Biochemist: The target is a DUF190 domain-containing protein, or possibly one domain of it, and the binder is an antibody Fv.

The target sequence: MRGFLVIFFTQQSRRHQGKMLGDWIVDLAKEMGLRGATLSTGIEGFGHTGRLHSSHFFEFADQPTEIRMAITEDESDRLFKRLEAEDFSVFFIKTPIEMGSVGKNTNGPHSA

The starting design: VH: QITLKESGPTLVKPTQTLTLTCTVSGFSLTDKMVHWIRQPPGKALEWLGVILLNGNAAYNAAFMSRLTITKDNSKNQVVLTMNNMDPVDTATYYCARKSSDFLGLAYWGQGTLVTVSS VL: DIQMTQSPSSLSASVGDRVTITCKASQDIFRFVAWYQQKPGKAPKLLIYDGTNRQTGVPDRFSGSGYGTDFTFTISSLQPEDIATYFCQQNLDLAFTFGQGTKLEIK

This is the structural model for those sequences.
Amino acid sequence: MRGFLVIFFTQQSRRHQGKMLGDWIVDLAKEMGLRGATLSTGIEGFGHTGRLHSSHFFEFADQPTEIRMAITEDESDRLFKRLEAEDFSVFFIKTPIEMGSVGKNTNGPHSA
Amino acid sequence: QITLKESGPTLVKPTQTLTLTCTVSGFSLTDKMVHWIRQPPGKALEWLGVILLNGNAAYNAAFMSRLTITKDNSKNQVVLTMNNMDPVDTATYYCARKSSDFLGLAYWGQGTLVTVSS
Amino acid sequence: DIQMTQSPSSLSASVGDRVTITCKASQDIFRFVAWYQQKPGKAPKLLIYDGTNRQTGVPDRFSGSGYGTDFTFTISSLQPEDIATYFCQQNLDLAFTFGQGTKLEIK
Repeated sequence: MRGFLVIFFTQQSRRHQGKMLGDWIVDLAKEMGLRGATLSTGIEGFGHTGRLHSSHFFEFADQPTEIRMAITEDESDRLFKRLEAEDFSVFFIKTPIEMGSVGKNTNGPHSA
Repeated sequence: QITLKESGPTLVKPTQTLTLTCTVSGFSLTDKMVHWIRQPPGKALEWLGVILLNGNAAYNAAFMSRLTITKDNSKNQVVLTMNNMDPVDTATYYCARKSSDFLGLAYWGQGTLVTVSS
Repeated sequence: DIQMTQSPSSLSASVGDRVTITCKASQDIFRFVAWYQQKPGKAPKLLIYDGTNRQTGVPDRFSGSGYGTDFTFTISSLQPEDIATYFCQQNLDLAFTFGQGTKLEIK
């Protein structure tokens, strides 16, 4: 099936409505019934601002975070329209994808 | 203390252009969007539009052909311009802002009544 | 645009009465509804956000309930100072839309 891979890039220090922004985005996606979202935290990186984000300096580090979603066009349109109503700006990439499941439904890699 | 205040003319003739200024205090226009809402006398609130953080605006489709919203971050001002005013545009005009902690328009200006008549 | 249909348009009740106002959204807005109080000549005041949460400083006689398309606002025991017009509003997405309001009067 066709859809979009959407990735939001932010940091642990970014907050919105009393939450870390990444958590807020995942919570919104869940409430809106989107297919799924994954929050991950990097050890080190930098974005378009050039600031270093690293967990190596715990007291002063600002860890990079990513929120990834594989969603349909309709889901993406609803999400971005909703985000336009919010008081934050977040960098994203959005790319067309083909997505689906492969293989038959079994009990997985269980050995007998 | 977060405040918003609308200012501008209270009387406008038909076909003229209305310009209203919302002056904000206690927050930065780089951090928060400001909405414009109007209320005709005795009628429901109508959302007109919002100035986005990046300086672009989003508009209610019913008004977008004659509505422009701009801002000057350094002056703490958001400006509404509405062309070709008509007596049906007589309303109290508000600027408003969402809370930082929840959804909802928690901060409103006092409003300014604009009368459109000959 | 998401339409908010509010009822009743006006209501008269006695001090101490339970008052109920409803809003119906034209599509699923989940919990993204707010309720406002507006007194004559004043700006709206936010009372309830996210469907059920009271704004700080709002008395606990005010409450909201509902999810999806059907929402209810309740004043459990009407007080004289509650004379106002009450509005619902969806804030799921732009353009924000409001119910037409309910004018509340004391008998």

Where do they meet?

Structural biologist: At a site formed by target helix residues, including Glu31, Met32, Lys81, Arg82 and Ala85, and the loop from Glu86 to Phe88. Every complex here is modelled, and every binding outcome is predicted rather than measured. Antibody residues are marked HC or LC, for heavy or light chain, and numbered sequentially along each; unmarked residues are the target's.

Biochemist: HC Met33 lies against Ala85 and Glu86, with a backbone hydrogen bond to Asp87. With asparagine in its place, which way would binding move?

Structural biologist: Downward, most likely. No reliable pose emerges, but a short polar group probably cannot replace methionine's packing.

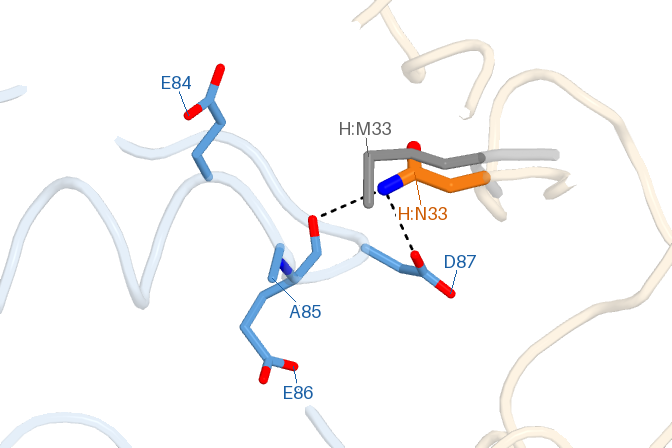
Asparagine (orange) in place of HC Met33 (gray), with target residues Glu84 to Asp87 in blue. Here and below, any dashes link polar atoms that lie close in one sampled model; the text follows the consensus of the predictions, so the two can differ.

Biochemist: How would you categorise phenylalanine in place of that same HC Met33?

Structural biologist: Affinity-reducing, by prediction, again with an uncertain pose. Hydrophobicity alone seems insufficient; methionine's slender, flexible shape may matter.

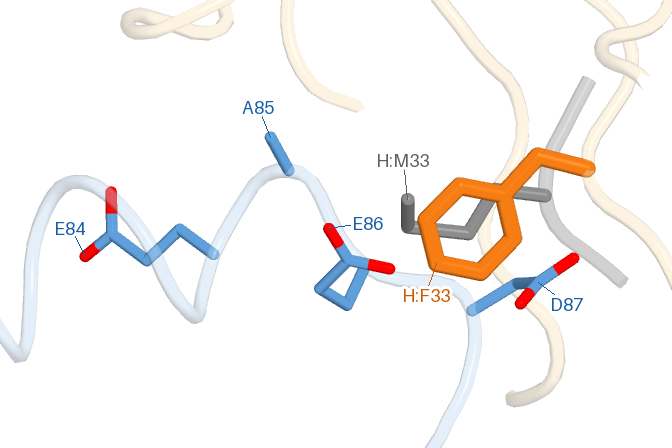
Phenylalanine in place of HC Met33, with target Ala85, Glu86 and Asp87.

Biochemist: LC Leu92 meets Arg82 through packing and a backbone hydrogen bond. True or false: phenylalanine in its place changes binding very little.

Structural biologist: False; predicted binding improves, and this variant becomes the running best. The residue keeps both interactions and adds Met32 and Arg78, while LC Asp28 gains a backbone hydrogen bond to Arg78. The ring probably fills space that leucine leaves open.

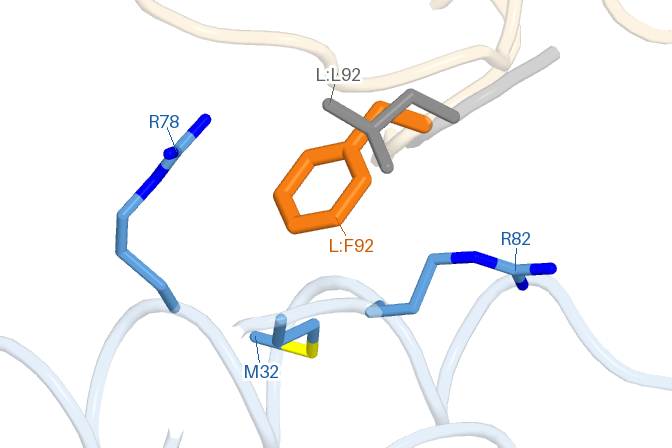
Phenylalanine in place of LC Leu92, with target Met32, Arg78 and Arg82.

Biochemist: LC Arg31 rests against Glu31 and forms a salt bridge with it. Does isoleucine in its place make the binder less effective?

Structural biologist: Yes, far less in the prediction, with no dependable pose. Losing the charge pair is the likely cause.

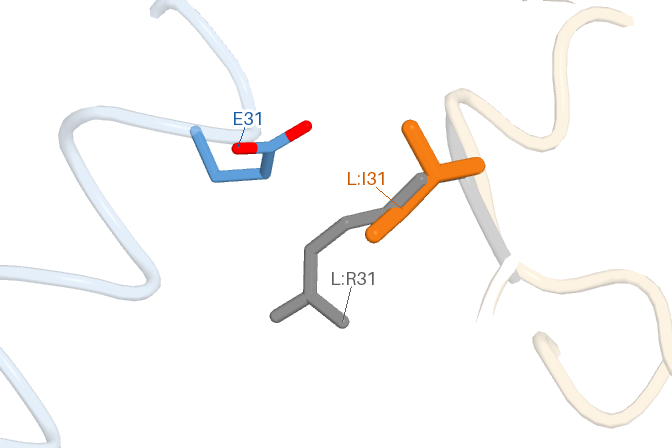
Isoleucine in place of LC Arg31, laid onto the earlier design's pose, with target Glu31.

Biochemist: LC Leu94 contacts Glu84 and Ala85. Is asparagine in its place enhancing, neutral or detrimental?

Structural biologist: Neutral, as modelled, so leucine stays. Asparagine keeps both contacts, which may be enough, although HC Met33 loses its hydrogen bond, HC Leu103 leaves Glu86 and LC Phe96 leaves Ala85.

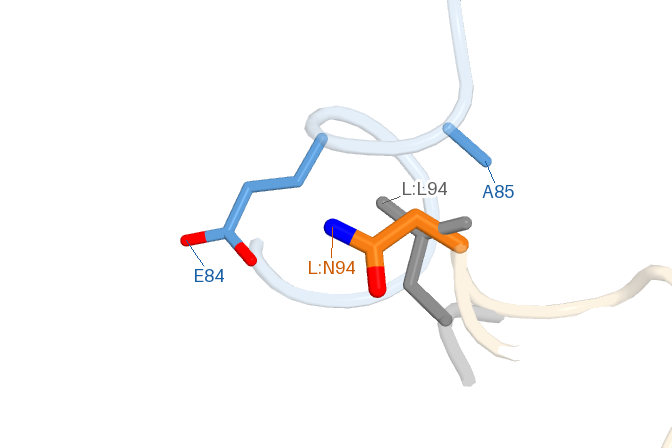
Asparagine in place of LC Leu94, with target Glu84 and Ala85.

Biochemist: In the running best, LC Phe32 touches Leu28, Glu31 and Arg82. Where would binding go with serine in its place?

Structural biologist: Sharply downward, most likely. The pose is unresolved, but serine is presumably too small to cover the same surface.

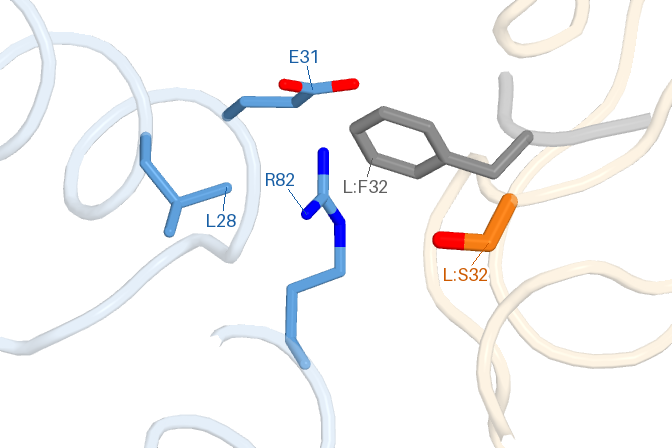
Serine in place of LC Phe32, with target Leu28, Glu31 and Arg82.

Biochemist: Categorise asparagine in place of LC Arg31, the salt-bridge partner of target Glu31.

Structural biologist: Predicted to be strongly affinity-reducing, with no trustworthy pose. Together with isoleucine, this suggests the position needs arginine's charge or reach, and polarity alone won't do.

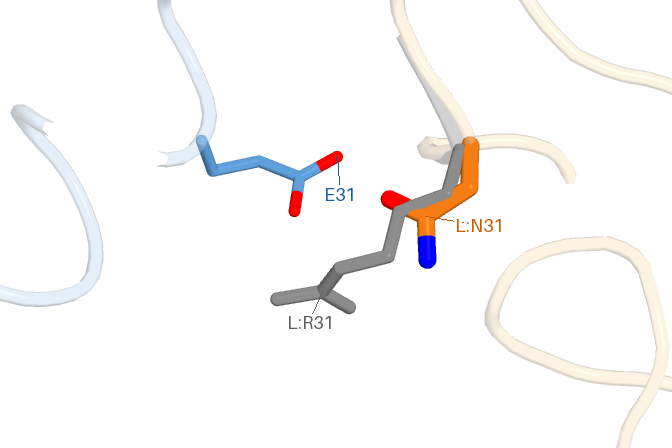
Asparagine in place of LC Arg31, laid onto the earlier design's pose, with target Glu31.

Biochemist: True or false: aspartate in place of LC Phe32, the ring against Leu28, Glu31 and Arg82, makes little difference.

Structural biologist: False; computed binding deteriorates greatly, and the placement is uncertain. Like serine, aspartate removes the ring, and it may also repel Glu31.

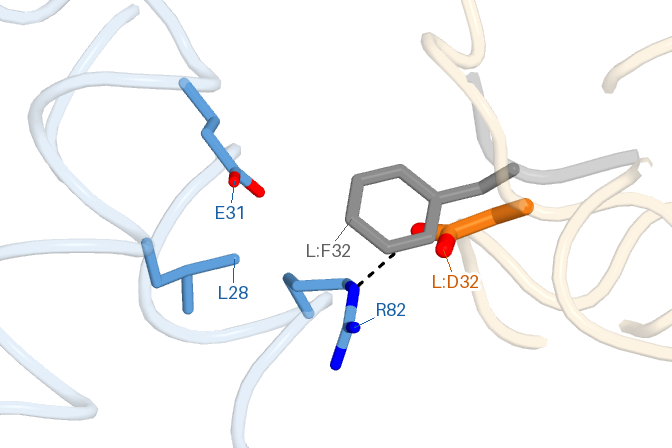
Aspartate in place of LC Phe32, with target Leu28, Glu31 and Arg82.

Biochemist: LC Asp93 sits against Lys81. Does glutamate in its place render the binder less effective?

Structural biologist: No, it is predicted to be more effective, and the mutation joins the running best. Glutamate still touches Lys81, while LC Phe92 loses its hydrogen bond to Arg82. A longer acid might suit the lysine better, but the contacts don't explain the gain.

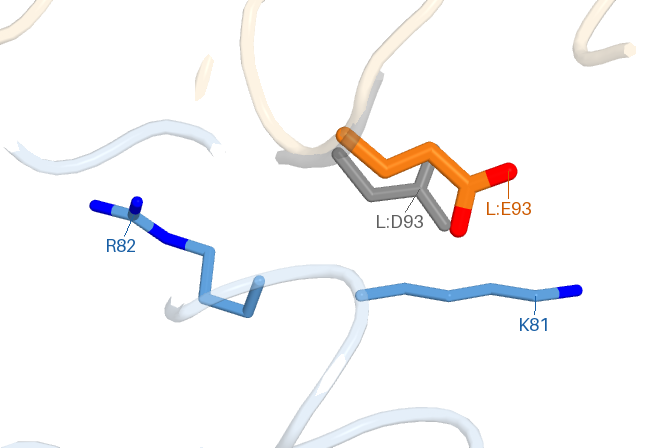
Glutamate in place of LC Asp93, with target Lys81 and Arg82.

Biochemist: HC Leu53 leans on Asp87 and Phe88. How would you classify aspartate in its place?

Structural biologist: About neutral for predicted affinity, so it isn't kept. Aspartate only grazes Asp87, HC Lys32 loses contact with Asp87, and HC Met33 loses its Ala85 contact and its hydrogen bond. Why these losses cost so little is unclear.

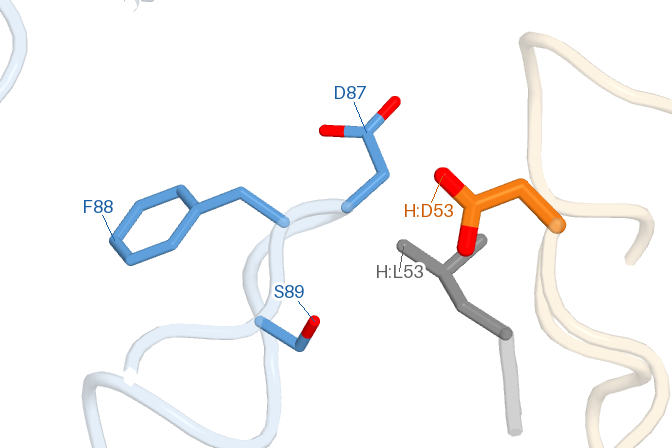
Aspartate in place of HC Leu53, with target Asp87, Phe88 and Ser89.

Biochemist: Suppose the running best acquires lysine in place of LC Leu94, which touches Glu84 and Ala85. Which way does binding move?

Structural biologist: Steeply downward, the prediction says. Lysine scarcely reaches Glu84 and leaves Ala85. HC Lys32, HC Met33 and HC Leu53 also part from Asp87, Ala85 and Phe88, respectively. Since asparagine is tolerated, length or positive charge is the likelier problem than polarity.

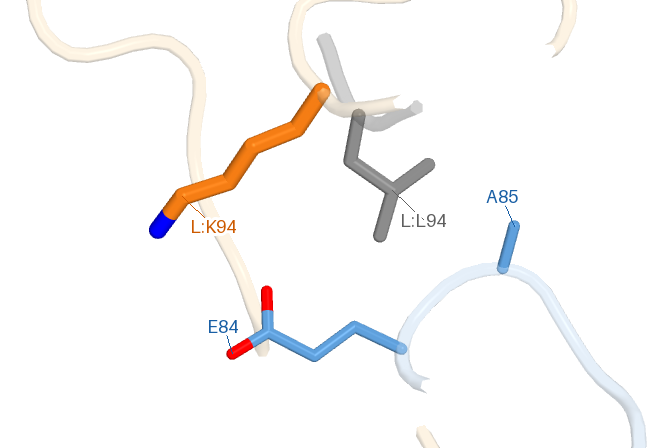
Lysine in place of LC Leu94, with target Glu84 and Ala85.

Biochemist: LC Glu93 contacts Lys81. Which category fits threonine in its place?

Structural biologist: Affinity-reducing, as computed. Threonine touches Arg82 instead of Lys81, consistent with a longer, acidic side chain suiting that lysine.

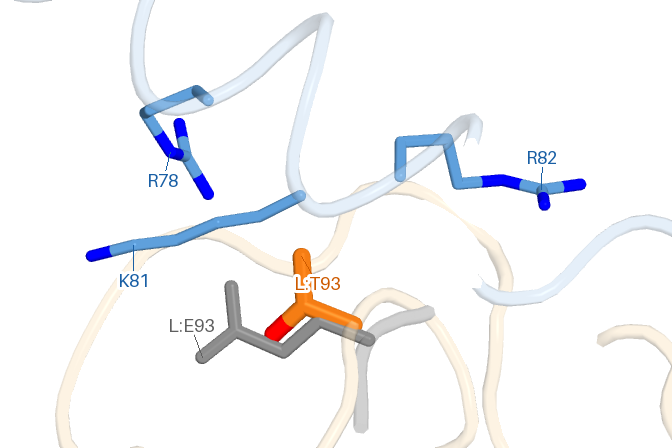
Threonine in place of LC Glu93, with target Arg78, Lys81 and Arg82.

Biochemist: LC Phe92 spans Met32, Arg78 and Arg82. True or false: glycine in its place hardly alters binding.

Structural biologist: False; predicted binding weakens. Glycine merely brushes Arg82, and a new backbone hydrogen bond between HC Asp101 and Gln17 apparently cannot offset the lost packing.

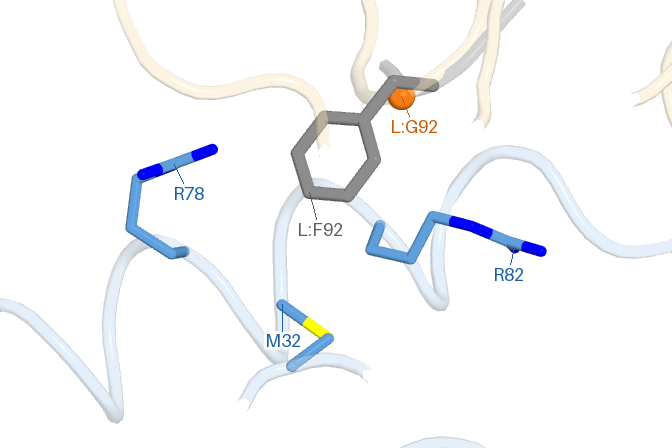
Glycine in place of LC Phe92, with target Met32, Arg78 and Arg82.

Biochemist: With LC Glu93 present, LC Phe32 touches Leu28 and Arg82. Does serine in place of LC Phe32 make this binder less effective?

Structural biologist: Yes, it is expected to be much less effective, and no convincing pose appears. The ring seems necessary in both backgrounds.

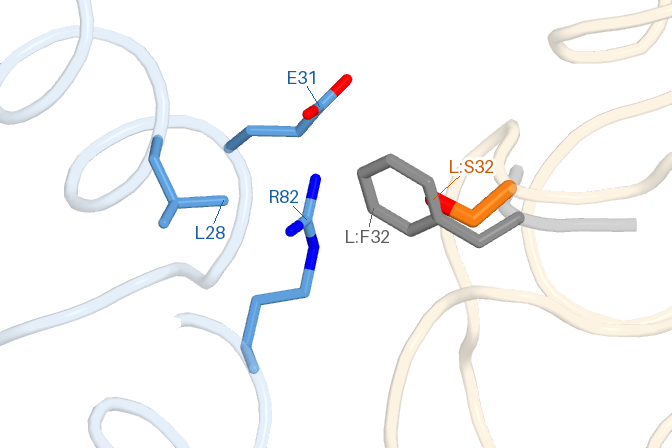
Serine in place of LC Phe32, with target Leu28, Glu31 and Arg82.

Biochemist: Classify arginine in place of LC Phe92, which lies against Met32, Arg78 and Arg82.

Structural biologist: Strongly detrimental to predicted affinity. There is no firm pose to inspect, but repulsion from the target's arginines is plausible.

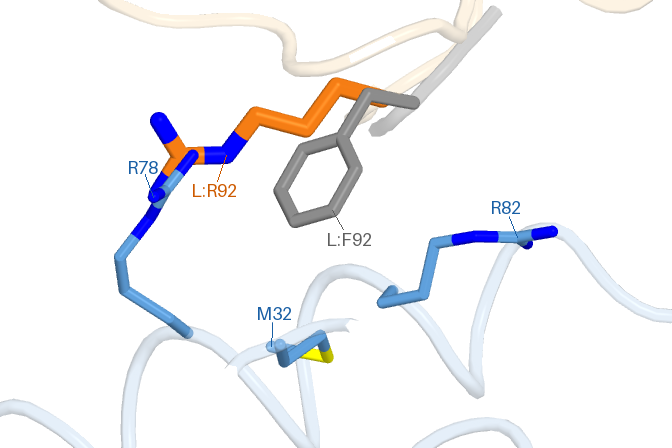
Arginine in place of LC Phe92, laid onto the earlier design's pose, with target Met32, Arg78 and Arg82.

Biochemist: On that same patch, where would binding head with leucine back in place of LC Phe92?

Structural biologist: Downward, most likely. Leucine contacts only Arg82, supporting the idea that phenylalanine helps by reaching Met32 and Arg78.

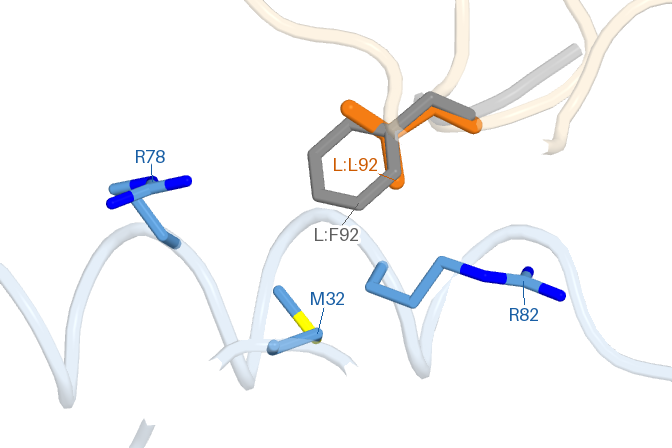
Leucine in place of LC Phe92, with target Met32, Arg78 and Arg82.

Biochemist: In the running best, HC Lys98 presses against Asp87 in a salt bridge. Categorise aspartate in its place.

Structural biologist: Severely affinity-reducing in the prediction, with the pose left in doubt. Reversing the charge probably sets an acid against the acidic Glu86 and Asp87.

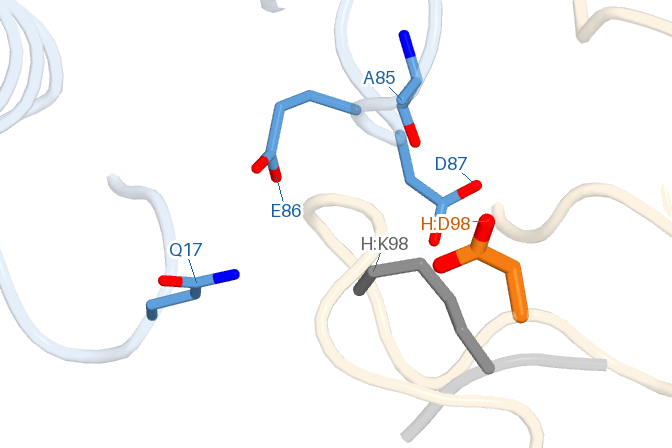
Aspartate in place of HC Lys98, laid onto the earlier design's pose, with target Gln17, Ala85, Glu86 and Asp87.

Biochemist: HC Leu103 touches Arg82 and Glu86. True or false: proline in its place changes binding very little.

Structural biologist: False; predicted binding improves, making this the running best. Proline only skims Gln17 and Glu86, but LC Asn91 gains a backbone hydrogen bond to Arg82. HC Lys98 gives up Asp87 and hydrogen-bonds to the Ala85 backbone, though it also nears the like-charged Arg82, and LC Leu94 leaves Glu84. Proline restricts the backbone, so it may help indirectly by reshaping its loop.

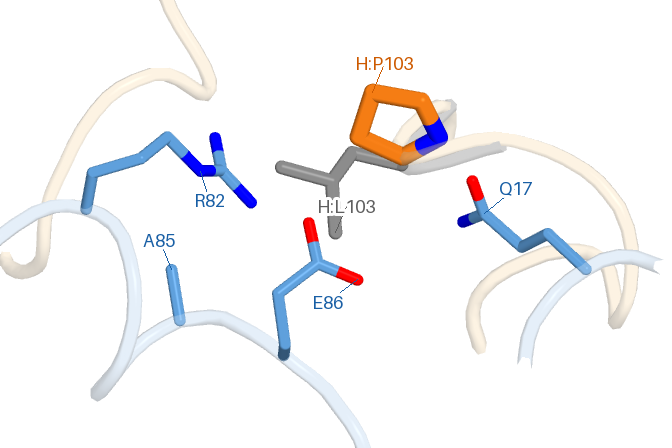
Proline in place of HC Leu103, with target Gln17, Arg82, Ala85 and Glu86.

Biochemist: Which variant ranks highest overall?

Structural biologist: The one combining LC Phe92, LC Glu93 and HC Pro103. It has a confidently modelled interface and is predicted to bind far better than the start.

Its sequence: VH: QITLKESGPTLVKPTQTLTLTCTVSGFSLTDKMVHWIRQPPGKALEWLGVILLNGNAAYNAAFMSRLTITKDNSKNQVVLTMNNMDPVDTATYYCARKSSDFPGLAYWGQGTLVTVSS VL: DIQMTQSPSSLSASVGDRVTITCKASQDIFRFVAWYQQKPGKAPKLLIYDGTNRQTGVPDRFSGSGYGTDFTFTISSLQPEDIATYFCQQNFELAFTFGQGTKLEIK

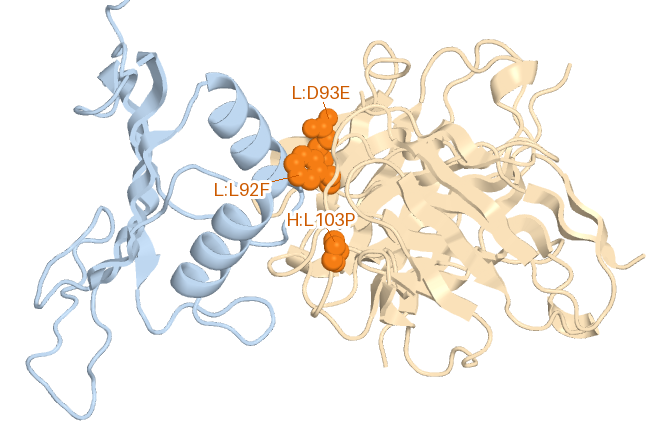
The final complex, with the target pale blue, the binder pale orange and side chains that differ from the start as orange spheres.

Biochemist: What does this target want from a binder?

Structural biologist: The predictions favor aromatic rings against its helices: LC Phe32 on Leu28 and Arg82, and LC Phe92 across Met32, Arg78 and Arg82. They also favor complementary charges, with LC Arg31 at Glu31, LC Glu93 beside Lys81, and HC Lys98 at the acidic loop, where it pairs with Glu86 in the final design. Flexible HC Met33 suits that loop, and proline is preferred to leucine at HC position 103.

HC position 53 tolerates aspartate and LC position 94 asparagine, without gain. The predictions argue against shrinking either ring, removing or reversing those charges, exchanging HC Met33 for asparagine or phenylalanine, and putting long, positive side chains at LC positions 92 or 94.